The surface that concerns us lies on a YtkA-like domain-containing protein, where the binder covered a few strands and an adjoining loop. Aromatic and aliphatic side chains share this patch with histidines, lysines and acidic residues. All the structures and binding effects we will look at were inferred by computation, and none was observed in an experiment.

The target: MEVISTNTKSKDQDISMTLHHSVKNQDIYVECIVTPNFKFKENSKAKKEGEGQVIVYVDNKKWGSFAKGAFILKGVPKGEHILTVKLLHNDETEYGVEQTIQVEI

The starting design, a 68-residue helical minibinder: MEEEELIELINKFYEKTSISEEIYRKLLKKVKSGDKRFRKFLRKYYKKGGKSWLELMIEIEELLEEEE

Structure prediction before any mutation:
């Protein structure tokens, strides 16, 4: 009989993130859907599970952070890029959830 | 009654997206003015229940660019 870790089942909250994007001219429109019961917030002083923001990298360089589920990356250079979106708590620690997509501008 | 529903949509749009306060106020003004074309445009997105914030952001930017 295998030992099952019951603590992970009863106390774990699975956070998942889905990205949608669209390119128009040199702008990337991004929608970040985080489930379940996630709330985007700008306050960075307190760590609260189920709240936070995203940090966005373009070609491994920080582009910006957003406390909204839909946002625009304006003025991205022409060419192919790797977009990485990471989910953060309000204190900027990571949930451990990220998505990477390839876009062409 | 319809006006209130469209205002609620615009409020959620502003809450959930990075649109500017200037754009937000323009959208409210257009709804309150009774612009029938604009209200018909918004009803499309109201029926989607907020599943198309990305598409709405794109189309709003295009719509406001045309009005320049």
């Amino acid at each position: 009989m295998e030992v099952i870790s019951t603590n992970t089942k009863s106390k774990d909250q699975d956070i998942s993130m889905t990205l949608h994007h669209s390119v128009k001219n040199q702008d990337i429109y991004v929608e970040c859907i985080v489930t379940p019961n996630f709330k985007f917030k700008e306050n960075s002083k307190a760590k609260k599970e189920g709240e936070g923001q995203v940090i966005v990298y373009v070609d491994n360089k920080k582009w910006g952070s957003f406390a909204k589920g839909a946002f625009i990356l304006k003025g991205v250079p022409k060419g192919e890029h790797i977009l990485t979106v990471k989910l953060l708590h309000n204190d900027e620690t990571e949930y451990g959830v990220e998505q990477t997509i390839q876009v062409e501008i | 009654m319809e006006e209130e529903e469209l205002i609620e949509l615009i409020n959620k749009f502003y809450e959930k997206t990075s649109i500017s306060e200037e754009i937000y106020r323009k959208l409210l003004k257009k709804v309150k003015s009774g612009d029938k074309r604009f209200r018909k445009f918004l009803r499309k997105y109201y029926k989607k229940g907020g599943k198309s914030w990305l598409e709405l952001m794109i189309e709003i930017e295009e719509l406001l660019e045309e009005e320049e």

The binder's fourth helix lay across the target's strands around Tyr29, while the end of its first helix and the following loop met the target from Lys68 to Phe71. A script chose the replacements, always in the binder and always on the best design so far.

## Candidate 1: Ser18 and Lys51

We began with isoleucine in place of Ser18 and arginine in place of Lys51, both in loops. Ser18 had shared a backbone hydrogen bond with the target's Ala70 and rested against its Phe71, whereas Lys51 had no consistent partner. Predicted affinity was much lower. The binder could not be placed reliably, perhaps because a branched side chain at position 18 disturbed the backbone pairing, though the arginine may have contributed.

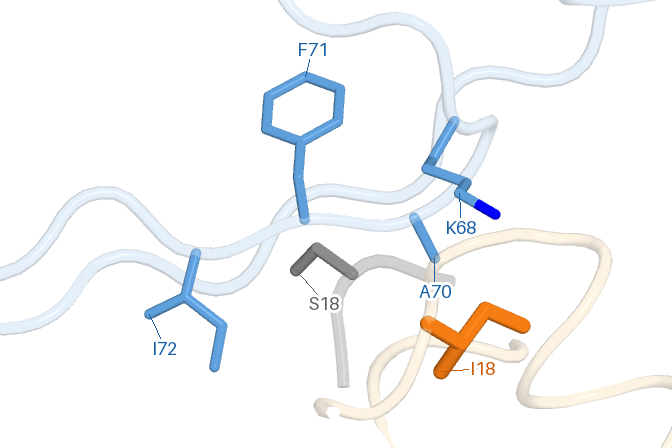
Isoleucine in place of Ser18, overlaid on the earlier pose, with the old side chain gray, the new one orange, and target Lys68, Ala70, Phe71 and Ile72 blue. Only one of the repeated predictions is pictured each time, with dashes for its possible hydrogen bonds; the text goes by what most predictions agree on, which may be fewer bonds.

## Candidate 2: Leu54 and Glu62

In the fourth helix came glycine in place of Leu54 and glutamine in place of Glu62. The leucine had nestled among the target's His20, His21, Tyr29, Val30 and Glu31, and the glutamate had formed a salt bridge with its Lys24. The pair was predicted to weaken binding greatly, and no dependable complex emerged. Glycine offers no side chain and glutamine no charge, so either loss could have been responsible.

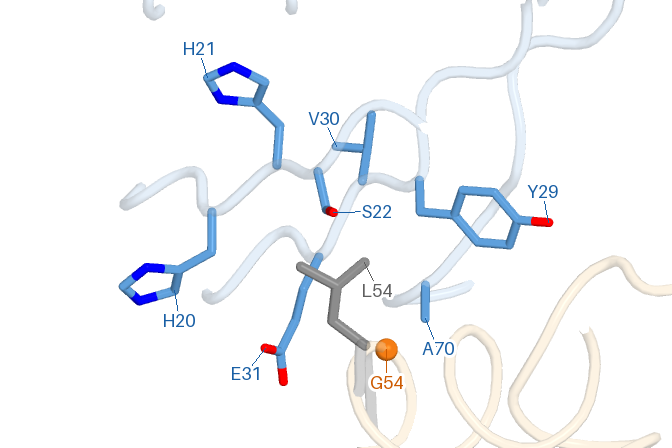
Glycine in place of Leu54, beside target His20, His21, Tyr29, Val30 and Glu31.

## Candidate 3: Glu15 and Thr17

Next were asparagine in place of Glu15, which had a backbone hydrogen bond to target Lys68, and serine in place of Thr17, which leaned on target Ala70. Predicted affinity decreased sharply. The binder's position became uncertain, suggesting that the exit from the first helix was sensitive even to modest changes.

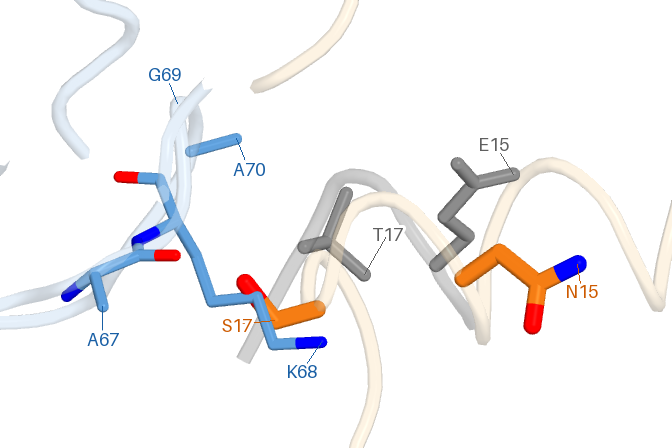
Asparagine in place of Glu15 and serine in place of Thr17, overlaid on the earlier pose near target Ala67 to Ala70.

## Candidate 4: Thr17 and Glu65

Methionine in place of Thr17 altered the same contact with target Ala70, while glutamine in place of Glu65 changed a fourth-helix residue salt-bridged to target Lys24. Predicted affinity was far lower, with no convincing docked arrangement. Crowding in the loop and the missing charge were both plausible causes.

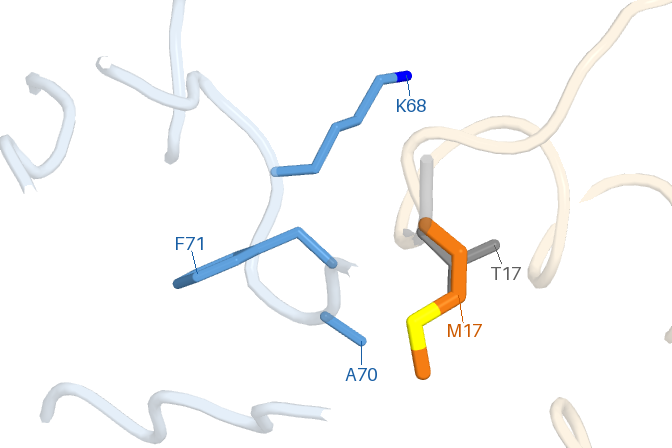
Methionine in place of Thr17, overlaid on the earlier pose beside target Lys68, Ala70 and Phe71.

## Candidate 5: Ser52

This candidate had glycine in place of Ser52, a loop residue without lasting target contact. Predicted affinity was essentially unchanged, and the starting design stayed. The glycine only grazed the target's Glu31, so the serine side chain had probably contributed little.

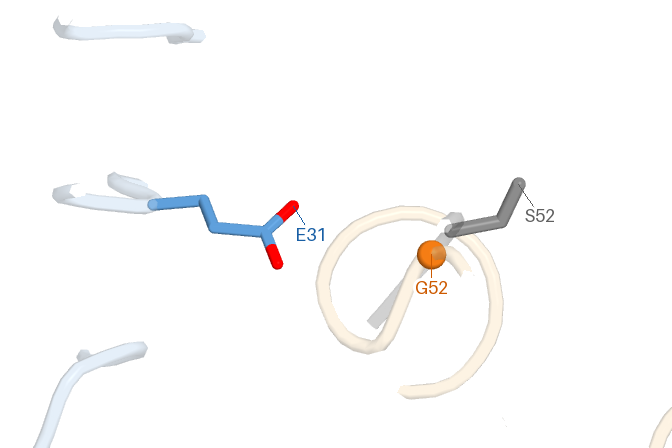
Glycine in place of Ser52, near target Glu31.

## Candidate 6: Thr17 and Glu62

Then came leucine in place of Thr17, the neighbor of target Ala70, with proline in place of Glu62, the partner of target Lys24. Together they were predicted to weaken binding severely. No trustworthy pose remained. Proline within a helix can break its hydrogen bonding, and here it also removed a charge, while leucine may have been too bulky for the loop.

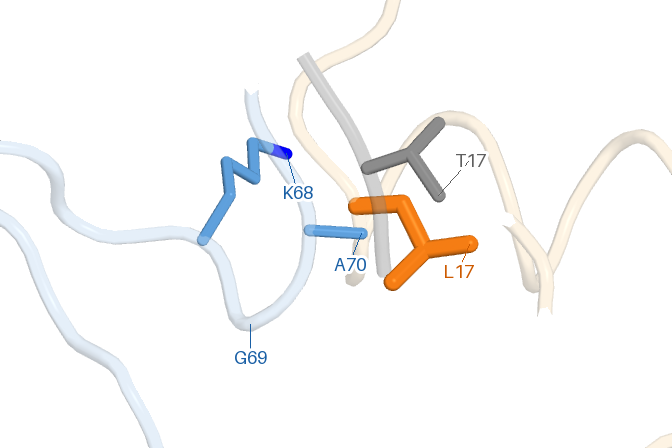
Leucine in place of Thr17, overlaid on the earlier pose beside target Lys68, Gly69 and Ala70.

## Candidate 7: Tyr14 and Glu62

Here we had threonine in place of Tyr14, in the first helix, and glutamine in place of Glu62. The old residues had made a backbone hydrogen bond to target Lys68 and a salt bridge to target Lys24, respectively. Predicted affinity decreased steeply, and the binding mode was unresolved. Each candidate lacking Glu62 had fared badly, hinting that its charge mattered, but each had carried another replacement too.

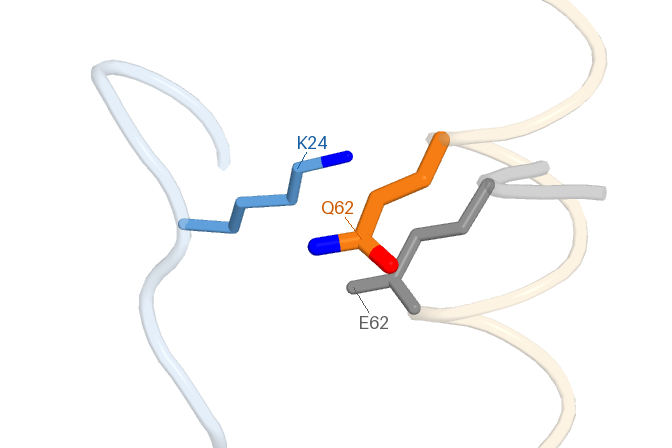
Glutamine in place of Glu62, with target Lys24.

## Candidate 8: Tyr14

Arginine in place of Tyr14 came alone, at the residue whose backbone bonded to target Lys68. Predicted affinity was lower, and the binder had no clear placement. Since arginine offers the same backbone groups, the tyrosine ring may have helped to position this end of the helix.

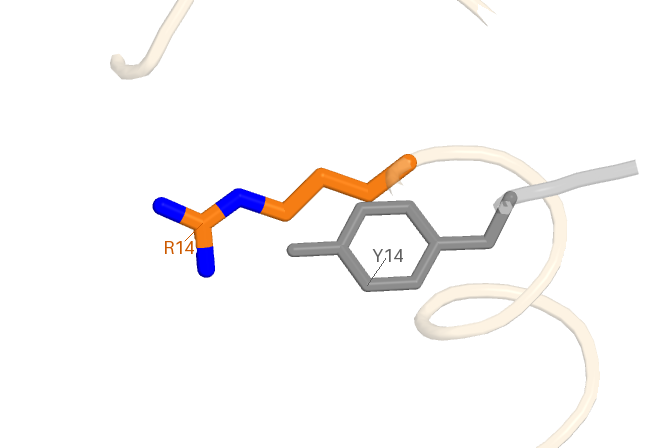
Arginine in place of Tyr14, with no target residue close enough to draw.

## Candidate 9: Lys16 and Leu54

This candidate combined asparagine in place of Lys16 with isoleucine in place of Leu54. The lysine, ending the first helix, had only brushed target Lys68, Gly69 and Ala70, and the leucine had occupied the patch around target Tyr29. Predicted affinity increased, making this the best design so far.

Asn16 formed backbone-to-backbone hydrogen bonds with target Gly69 and Ala70, and Ile54 kept the leucine's neighbors, although the binder's Glu65 lost its salt bridge to target Lys24. Closer backbone pairing or a better hydrophobic fit could explain the gain.

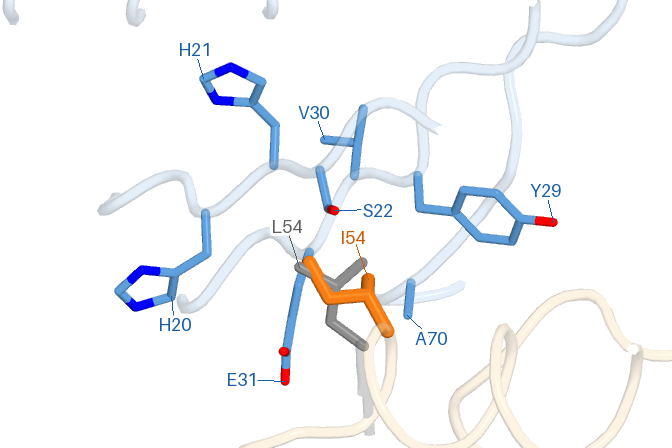
Isoleucine in place of Leu54, among target His20, His21, Tyr29, Val30 and Glu31.

## Candidate 10: Phe41

In the third helix came isoleucine in place of Phe41, which had no regular contact with the target. The replacement was predicted to strengthen binding and was kept. Isoleucine also stayed off the target, and hydrogen bonds from binder Asn16 to target Gly69 and from binder Glu61 to target Tyr29 disappeared. The contacts did not explain the gain, which might have reflected the binder's internal packing.

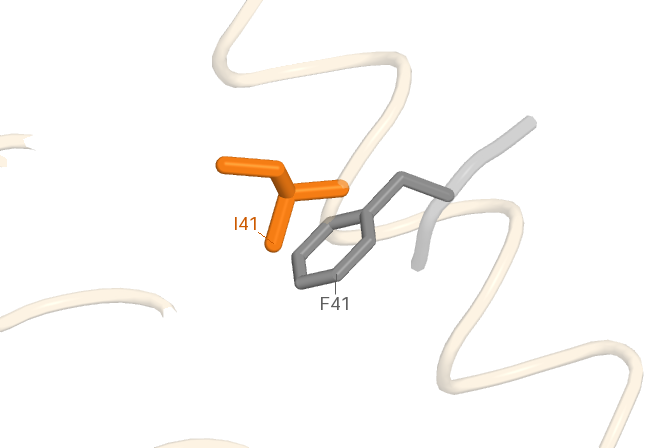
Isoleucine in place of Phe41, with no target residue in drawing range.

## Candidate 11: Glu15 and Asn16

Next we had serine in place of Glu15, by then only skimming target Lys68, and methionine in place of Asn16, whose backbone paired with target Ala70. Predicted affinity decreased. Ser15 gained a backbone hydrogen bond to Lys68, but Met16 made only glancing contact with the target, so the lost pairing may have been worth more than the new bond.

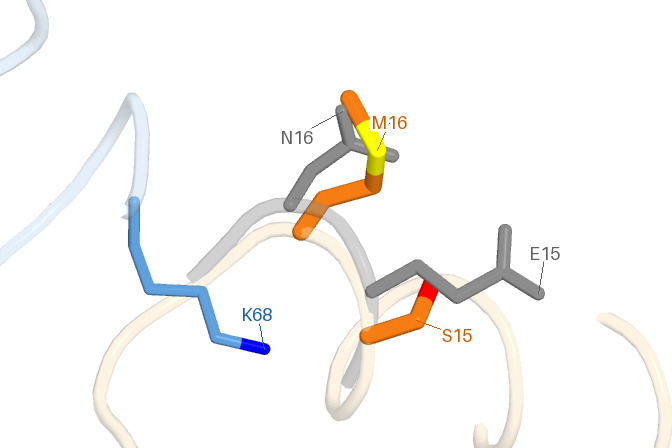
Serine in place of Glu15 and methionine in place of Asn16, near target Lys68.

## Candidate 12: Ile23

Valine in place of Ile23 shortened a second-helix side chain that had no persistent target contact. Predicted affinity stayed about level, and isoleucine was retained. Valine found no partner either, and the binder apparently tolerated the smaller residue.

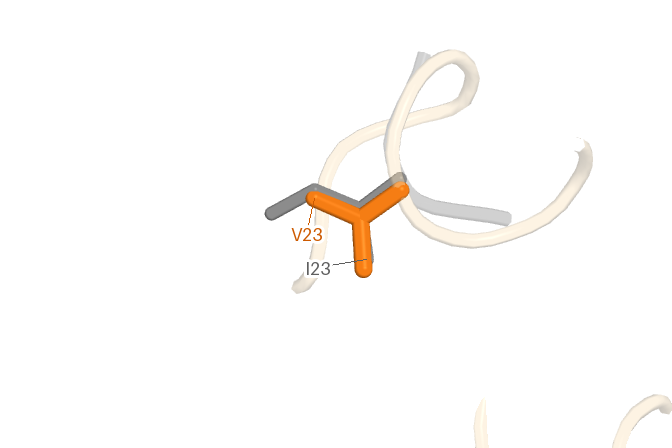
Valine in place of Ile23, with no target residue near enough to show.

## Candidate 13: Ser52 and Glu55

Glycine in place of Ser52 returned, now with proline in place of Glu55. The serine had lightly touched target Glu31, and the glutamate had not engaged the target. Predicted affinity was higher, and both were carried forward.

Neither position changed its contacts. Elsewhere, the binder's Trp53 settled against target Ala70, its Met57 left target Ile72, and its Glu65 approached the similarly charged target Asp27. Proline often suits a helix's first turn and may have adjusted how the fourth helix sat. Glycine alone had been neutral, which pointed toward proline, though that comparison involved an earlier design.

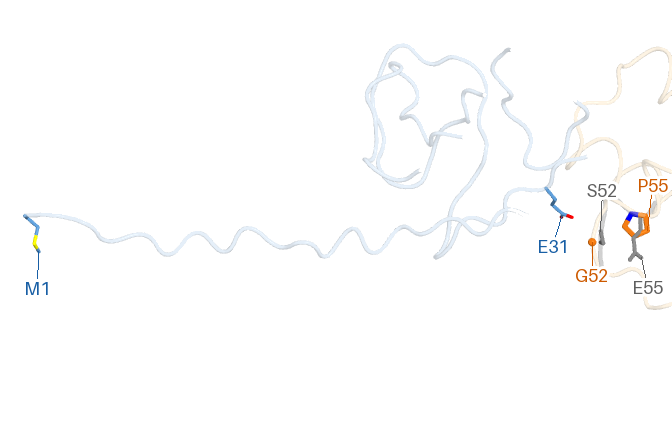
Glycine in place of Ser52 and proline in place of Glu55, with target Met1 and Glu31.

## Candidate 14: Leu56

One residue along came isoleucine in place of Leu56, which had no stable contact with the target. Predicted affinity was much lower. Isoleucine had none either, so the contacts offered no explanation. Its branching close to the backbone may have disturbed how the fourth helix fitted within the binder.

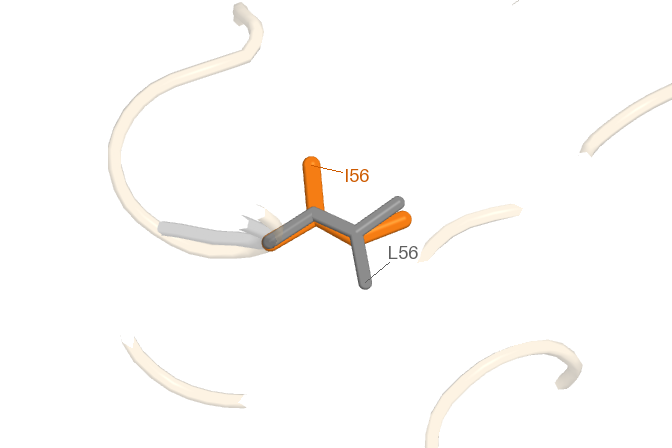
Isoleucine in place of Leu56, with no target residue close enough to appear.

## Candidate 15: Ile54 and Met57

This candidate put asparagine in place of Ile54 and serine in place of Met57. The isoleucine had covered the target's His20, His21 and Tyr29 to Glu31, and the methionine its Tyr29, Ala70 and Phe71. A large decrease in predicted affinity followed, and no reliable complex was found. Exchanging both for polar residues probably stripped the interface of its hydrophobic center.

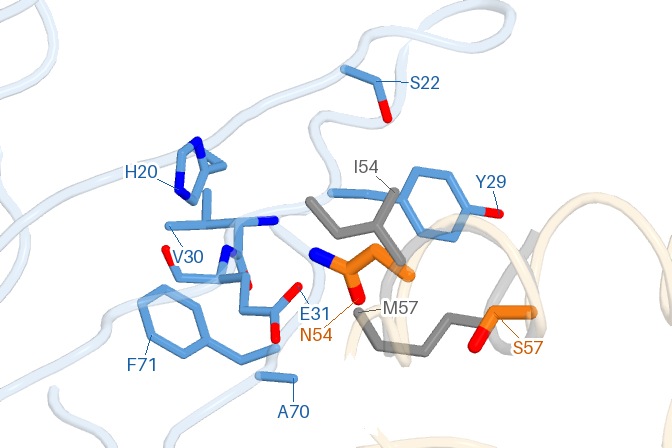
Asparagine in place of Ile54 and serine in place of Met57, facing target His20, Tyr29, Glu31, Ala70 and Phe71.

## Candidate 16: Glu15 and Ile58

Aspartate in place of Glu15 came with tyrosine in place of Ile58. The glutamate had grazed target Lys68, and the isoleucine, in the fourth helix, had lain against target Lys24 and Tyr29. The combination was predicted to weaken binding substantially.

Yet hydrogen bonds appeared: from Tyr58 to target Ser22, and from the backbones of Asp15 and Asn16 to target Lys68 and Gly69, respectively. Tyr58 kept the isoleucine's neighbors, but the binder's Glu62 no longer rested against target Lys24. The larger ring may have crowded that corner, although aspartate's part could not be separated.

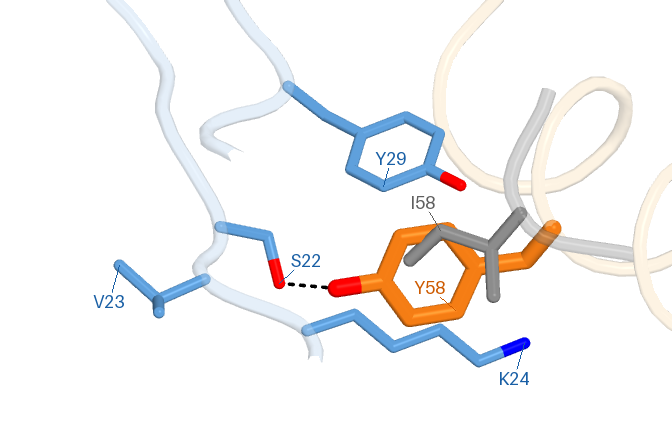
Tyrosine in place of Ile58, beside target Ser22, Val23, Lys24 and Tyr29.

## Candidate 17: Asn16 and Ile54

Here we had phenylalanine in place of Asn16, the backbone partner of target Ala70, and leucine in place of Ile54, on the patch around target Tyr29. Predicted affinity was far lower.

Leu54 kept the same neighbors, but Phe16 lost the pairing and merely brushed target Lys68 to Ala70. The binder's Trp53 also came away from Ala70, while its Glu15 regained a backbone bond to target Lys68 and its Met57 returned to target Ile72. As with methionine, a large hydrophobic residue at position 16 may have hindered pairing, though leucine could have shared the blame.

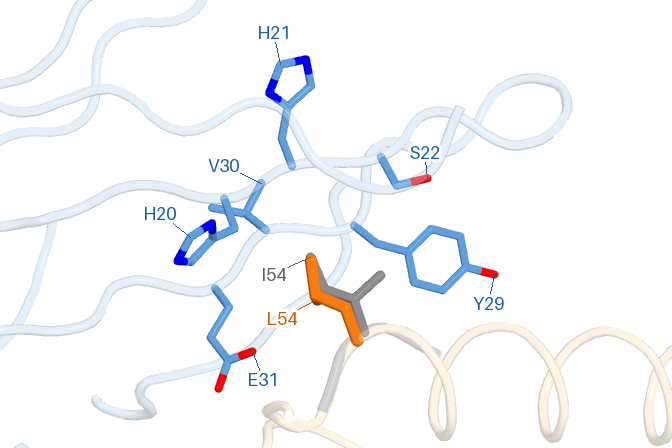
Leucine in place of Ile54, among target His20 to Ser22 and Tyr29 to Glu31.

## What this target wants

The best design overall was candidate 13, with a predicted affinity far higher than that of the starting design. It carried Asn16, Ile41, Gly52, Ile54 and Pro55, and its interface was modelled with confidence.

Its sequence: MEEEELIELINKFYENTSISEEIYRKLLKKVKSGDKRFRKILRKYYKKGGKGWIPLMIEIEELLEEEE

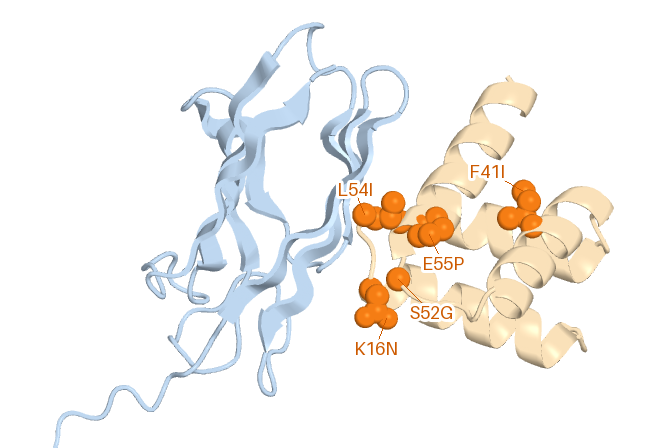
The whole final complex, with the target pale blue, the binder pale orange, and side chains that differ from the start as orange spheres.

The predictions favored a binder that gripped this surface in two ways. One was backbone hydrogen bonding, from Tyr14 and Thr17 to the target's Lys68 and from Asn16 and Ser18 to its Ala70. This went best with tyrosine at position 14 and compact polar residues at 16 to 18.

The other was hydrophobic packing, with the binder's Ile54, Met57 and Ile58 around target Tyr29 and its Trp53 against target Glu31 and Ala70. Acidic residues bordered this center, the binder's Glu61 pairing with target Lys74 and its Glu62 with target Lys24. Away from direct contact, the predictions favored Ile41, Leu56, and Gly52 together with Pro55.

They argued against bulky hydrophobic residues at binder positions 16 to 18, glycine or polar residues in the hydrophobic center, tyrosine at 58, and loss of the charge at 62, although each of these warnings rested on paired replacements. Arginine at 14 and isoleucine at 56 each lowered predicted affinity unaided.